# Mutating a helical minibinder against a response regulatory domain

The target was a response regulatory domain-containing protein from Alphaproteobacteria, and the sequence used may represent a single domain of it. The binding site combined one face of a helix with neighboring loops.

Target sequence: MTGPLSLLHVDDEDDIREVVSMALELDSAVTLSSAHSGEAALDLLRGGLRPDVILLDVMMPRLDGPGTLDQLRRLDGLETTPVIFMTARTQGEEVAHYLSLGSIGVITKPFDPLTLAGQVRDLLRGSRQ

Starting sequence of the 63-residue minibinder: DEAEREAHRKFLRLLRYFYKLITETEESGKLKRADRFKRLRERHIELYKEKVVRIREEEAANQ

On the target, Val19 and Met22 in the helix and Phe111, Pro113 and Leu114 in a loop offered a nonpolar surface, accompanied by the acidic Glu13, Asp15, Glu18 and Glu25. The starting binder met this site with two helices, using positions 10 to 24 of the first and 33 to 40 of the second.

All structures and effects described here were predicted by computation, and none was checked by experiment. Each round made one mutation in the baseline, meaning the best design up to that point.

## Round 1: Glu24Tyr

In the Glu24Tyr variant, predicted recognition of the target was greatly improved over the starting design. Glu24, on the binder's first helix, had rested against target Leu114. Tyrosine kept that contact and also reached target Leu26, while binder Arg33 and Phe37 stopped packing against target Glu25. An aromatic ring probably suited the two leucines better than a carboxylate, which is costly to withdraw from water. Tyr24 was carried forward.

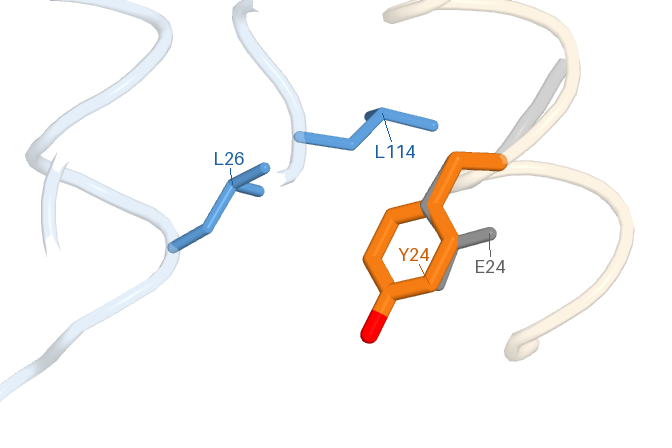
Glu24Tyr beside target Leu26 and Leu114, with the old side chain in gray, the new one in orange and target residues in blue. The close-ups each come from a single predicted structure, whose polar contacts are dashed; the text goes by what most predictions agree on, which may be fewer bonds.

## Round 2: Leu21Ala

With Leu21Ala, computed binding came out far weaker than for the baseline. Leu21, on the binder's first helix, had touched both target Met22 and Pro113, linking the helix and loop of the site. The variant could not be placed reliably on the target, so its contacts were unknown. Alanine's single methyl group was presumably too small to fill the space, and Leu21 was retained.

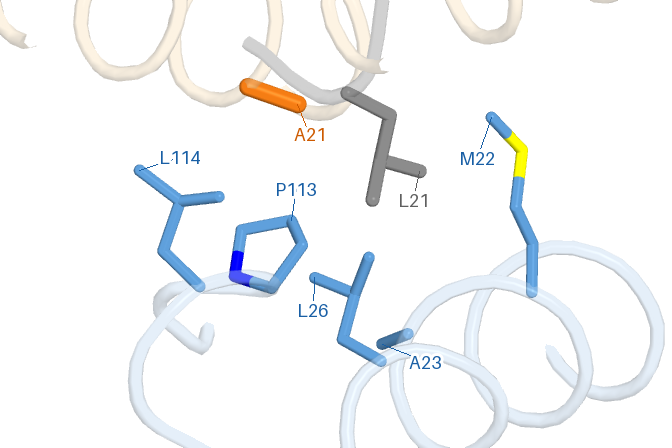
Leu21Ala with target Met22, Ala23, Leu26, Pro113 and Leu114.

## Round 3: Leu40Lys

The predicted effect of Leu40Lys on target binding was favorable. On the binder's second helix, Leu40 had lain against target Glu18 and Met22. Lysine preserved the Met22 contact and formed a salt bridge with Glu18, as its hydrocarbon stem and charged tip allow. Binder Phe37 also regained contact with target Glu25, and binder His44 met target Glu18. The salt bridge may have helped in this background, though its share could not be separated from those shifts. Lys40 joined Tyr24 in the baseline.

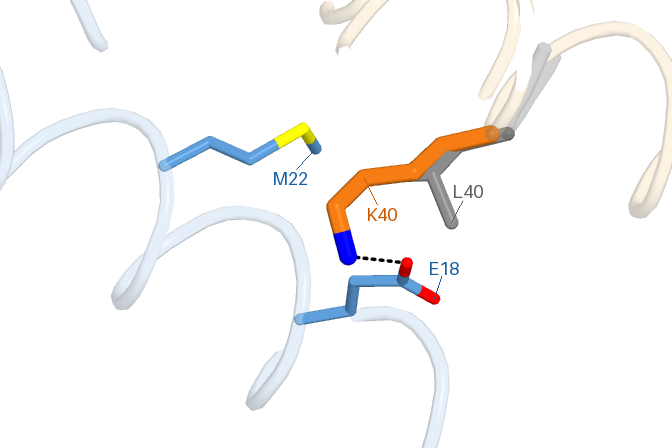
Leu40Lys beside target Glu18 and Met22.

## Round 4: Lys20Ile

The Lys20Ile variant was predicted to preserve affinity. Lys20, on the binder's first helix, had leaned on target Pro113, and isoleucine touched both that residue and target Leu114. Meanwhile, binder Tyr17 lost its contact with target Pro110. The gain and loss may have offset each other, or both may have mattered little. The baseline kept Lys20.

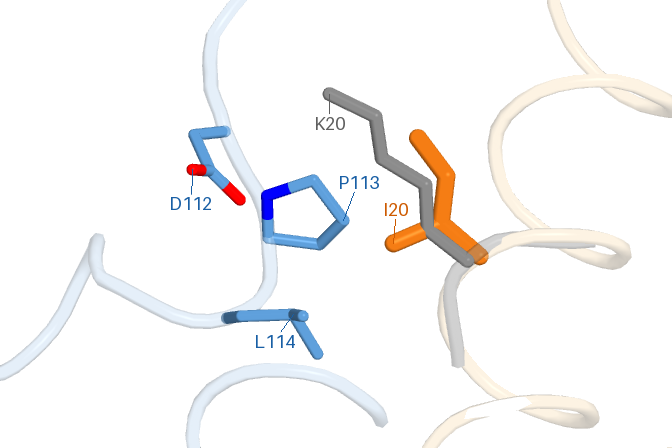
Lys20Ile with target Asp112, Pro113 and Leu114.

## Round 5: Leu14Arg

Set against the baseline, the Leu14Arg variant was modelled as a weaker binder. Leu14, on the binder's first helix, had packed against target Asp15. Arginine kept that contact, reached target Ile16 and formed salt bridges with target Glu13 and Asp15, while binder Lys40 settled against target Glu18.

However, binder Arg13 lost its contacts with target Glu13 and Ile16, and binder His44 lost a hydrogen bond to target Glu18. The new charge pairs may not have repaid the cost of confining and partly dehydrating a long polar side chain. Leu14 stayed.

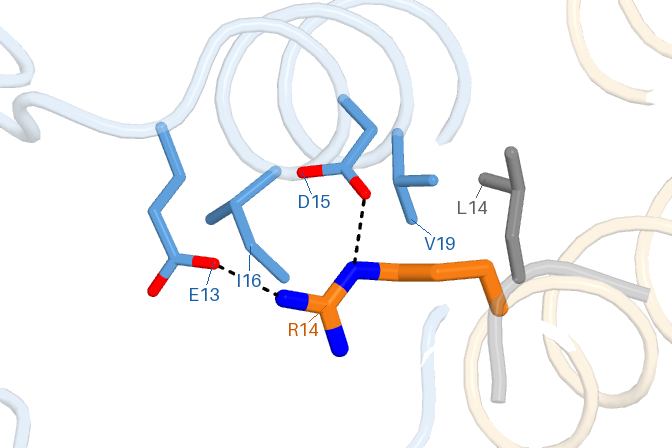
Leu14Arg among target Glu13, Asp15, Ile16 and Val19.

## Round 6: Leu21Ala

Introduced into the baseline that now carried Lys40, Leu21Ala produced a large loss in predicted binding. As in round 2, removing the leucine that contacted target Met22 and Pro113 left no trustworthy model of the complex. The change on the binder's second helix apparently could not compensate for the missing nonpolar bulk, and Leu21 was kept.

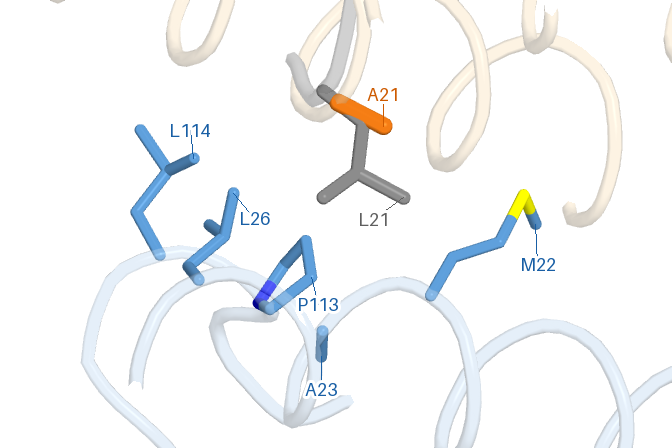
Leu21Ala, laid onto the earlier design's pose, with target Met22, Ala23, Leu26, Pro113 and Leu114.

## Round 7: Leu14His

In the Leu14His variant, modelled recognition of the target was poorer than in the baseline. Histidine retained leucine's packing against target Asp15, added a hydrogen bond to it and touched target Ile16. Elsewhere, binder Leu21 and Lys40 gained packing against target Ala23 and Glu18, respectively, and binder His44 shifted its packing from target Glu18 to Asp15. Binder Arg13 again let go of target Glu13 and Ile16.

Both polar replacements had thus added contacts yet fared worse, suggesting that this position preferred a nonpolar side chain of leucine's shape. Leu14 remained.

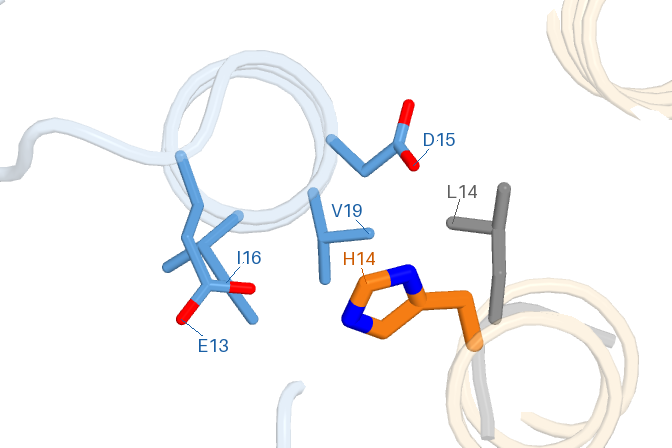
Leu14His among target Glu13, Asp15, Ile16 and Val19.

## Round 8: Lys10His

With Lys10His, predicted binding came out about equal to the baseline. This first-helix position exchanged a salt bridge with target Glu13 for a hydrogen bond to target Asp15. Binder Arg13 lost its contacts with target Glu13 and Ile16, and binder His44 moved its packing from target Glu18 to Asp15. Because the Arg13 losses were tolerated here, they were unlikely to explain the results at position 14 by themselves. Lys10 was retained.

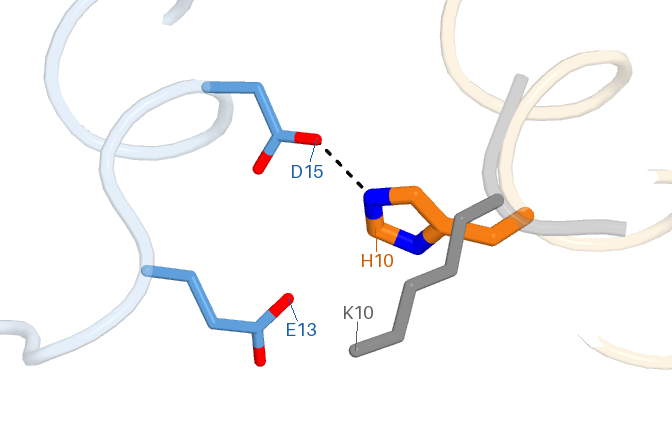
Lys10His beside target Glu13 and Asp15.

## Round 9: Tyr24Asp

The computed effect of Tyr24Asp on target binding was strongly unfavorable. Aspartate still touched target Leu114 but no longer reached Leu26, and added packing between binder Lys40 and target Glu18 did not make up the difference. Both acidic residues seen at position 24 had now ranked far below tyrosine, consistent with a need for a large, uncharged side chain across the two leucines. Tyr24 stayed.

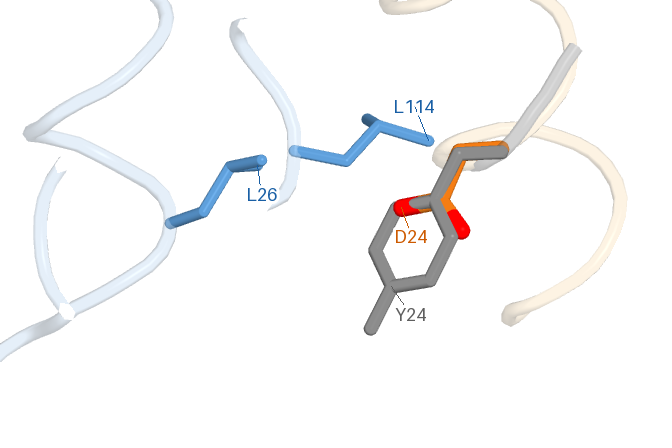
Tyr24Asp with target Leu26 and Leu114.

## Round 10: Lys20Glu

The Lys20Glu variant was modelled as affinity-preserving. Glutamate maintained the contact with target Pro113, although it brought a negative charge close to target Asp112. Binder His44 gained a hydrogen bond to target Asp15, and binder Arg13 lost touch with target Ile16. With positive, nonpolar and negative side chains all performing similarly, position 20 appeared permissive. The baseline was unchanged.

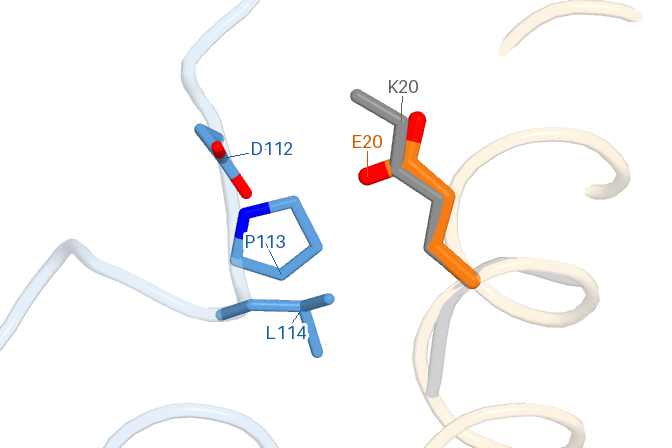
Lys20Glu beside target Asp112, Pro113 and Leu114.

## Round 11: Arg13Lys

Set against the baseline, the Arg13Lys variant was predicted to be an equivalent binder. Arg13, on the binder's first helix, had formed salt bridges with target Glu13 and Asp15 and rested against Ile16. Lysine made no persistent contact with the target. Those bridges therefore seemed to offer little net benefit, as often happens when water competes for charged groups. The mutation was not adopted.

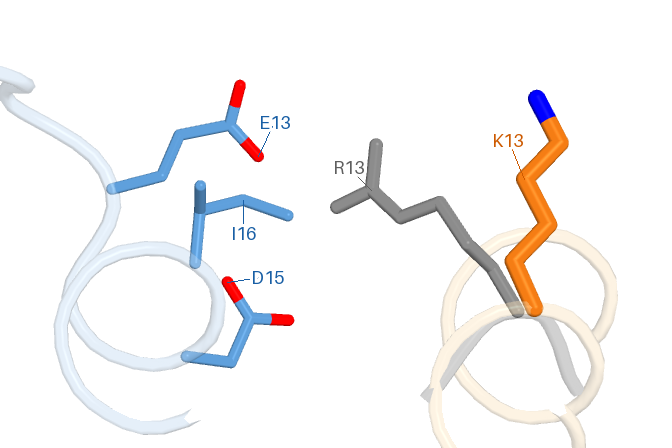
Arg13Lys with target Glu13, Asp15 and Ile16.

## Round 12: His44Trp

Introduced into the baseline, His44Trp produced no net change in computed binding. His44, on the binder's second helix, had packed against target Glu18 and hydrogen-bonded to it. Tryptophan did both and extended over target Asp14 and Asp15. Covering acidic residues probably offered the larger ring little hydrophobic reward, and His44 was kept.

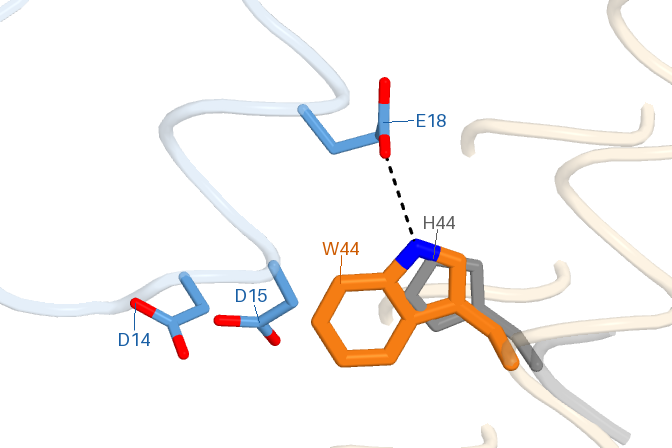
His44Trp beside target Asp14, Asp15 and Glu18.

## Round 13: Tyr17Phe

In the Tyr17Phe variant, predicted recognition of the target was far poorer than in the baseline. Tyr17, on the binder's first helix, had nestled among target Val19, Pro110, Phe111 and Pro113 and hydrogen-bonded to the backbone of Phe111. Phenylalanine, which lacks the hydroxyl, lost that bond and the Pro110 contact. Binder Arg13 also came away from target Ile16.

Those two packing losses had been tolerated separately in rounds 4 and 10, which pointed to the hydrogen bond as the likely cause. A backbone polar group covered by a ring can be costly to leave unpaired. Tyr17 was retained.

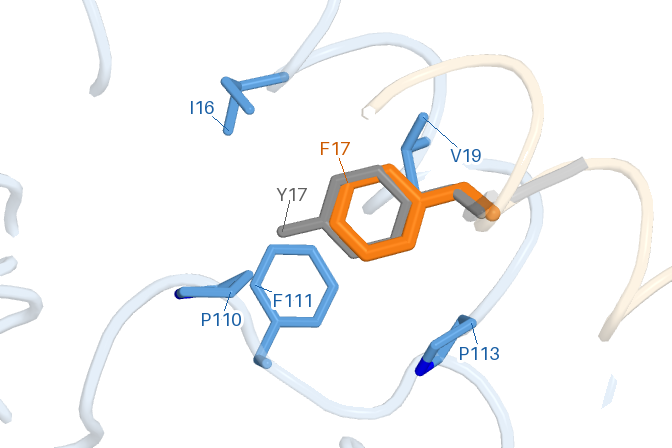
Tyr17Phe among target Ile16, Val19, Pro110, Phe111 and Pro113.

## Round 14: Arg13Gln

With Arg13Gln, modelled binding came out stronger than for the baseline. Glutamine gave up arginine's contacts with target Glu13, Asp15 and Ile16 and lay against target Pro110 instead. Binder Lys20 gained a salt bridge with target Asp112, while binder Arg33 and His44 gained packing against target Glu25 and Asp15, respectively.

Lysine had also shed arginine's salt bridges, but without benefit, so the improvement more plausibly came from the Pro110 contact or the adjustments elsewhere. Gln13 was carried forward with Tyr24 and Lys40.

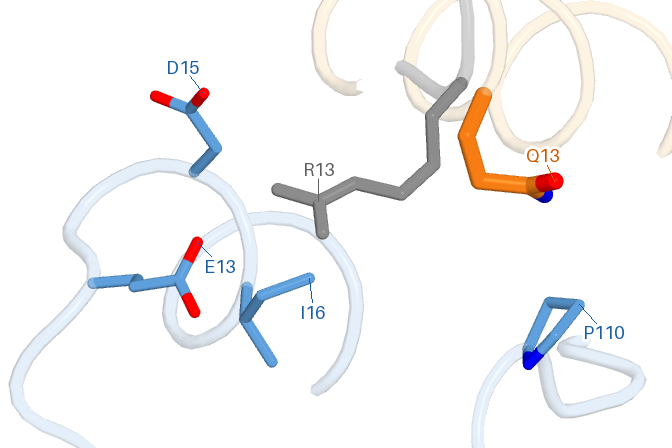
Arg13Gln with target Glu13, Asp15, Ile16 and Pro110.

## Round 15: Lys40Leu

Lys40Leu had no appreciable effect on predicted target binding. Restoring the original leucine removed the salt bridge with target Glu18 but preserved packing against Glu18 and Met22. The advantage of lysine in round 3 was thus not reproduced with Gln13 present, and the contacts did not explain why. The baseline kept Lys40.

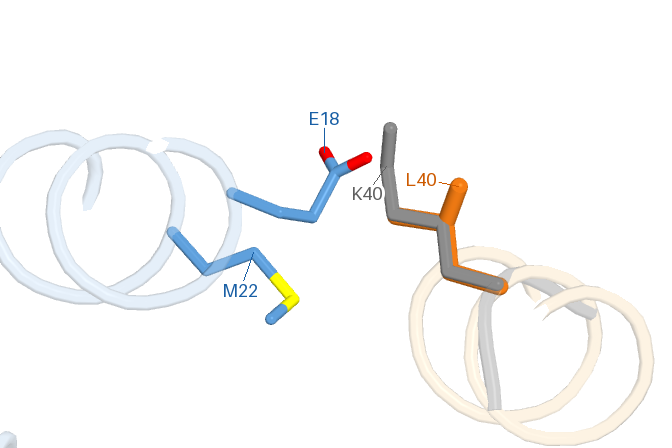
Lys40Leu beside target Glu18 and Met22.

## Round 16: Lys10Arg

The Lys10Arg variant was computed to leave affinity about the same. Arginine formed a salt bridge with target Glu13 just as lysine had, so the two positive side chains appeared interchangeable here. Lys10 stayed.

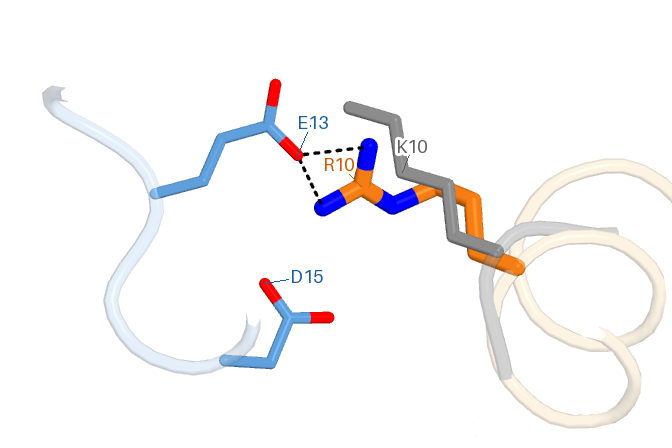
Lys10Arg with target Glu13 and Asp15.

## Arg13Gln/Glu24Tyr/Leu40Lys and the target's preferences

The best design overall was Arg13Gln/Glu24Tyr/Leu40Lys. It ranked far above the start in predicted binding, and its interface was modelled with confidence.

Final sequence: DEAEREAHRKFLQLLRYFYKLITYTEESGKLKRADRFKRKRERHIELYKEKVVRIREEEAANQ

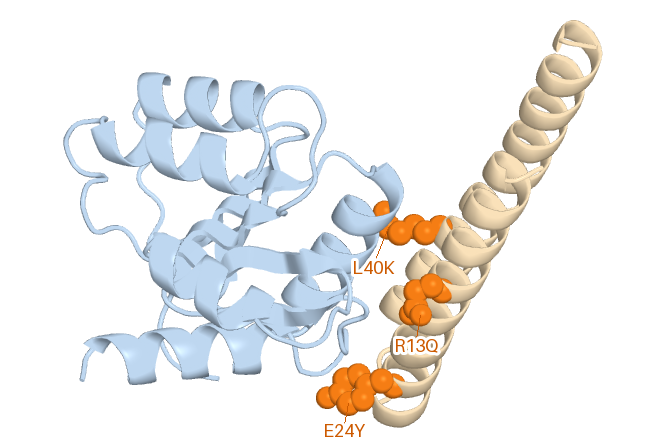
The whole final complex, with the target in pale blue, the binder in pale orange and the side chains of Arg13Gln/Glu24Tyr/Leu40Lys as orange spheres.

The predictions favored a binder anchored by three positions on its first helix. Position 17 called for tyrosine, with its hydroxyl bonded to the backbone of target Phe111. Position 21 needed leucine-like bulk against target Met22 and Pro113, and position 24 did best with an aromatic ring spanning target Leu26 and Leu114. Binder Phe18, Arg33, Arg36 and Phe37 also contacted target Met22 or Glu25, but their importance was not probed.

Around those anchors, the models preferred leucine at binder position 14 and glutamine at 13. Lysine at 40 helped in one background and matched leucine in another, while positions 10, 20 and 44 tolerated the replacements tried. The changes to avoid were removing the hydroxyl at 17, shrinking 21, placing an acid at 24 and putting arginine or histidine at 14. Although the site was rich in acidic residues, extra salt bridges were an unreliable route to better predicted binding, which appeared to rest more on nonpolar fit and a well-placed hydrogen bond to the target's backbone.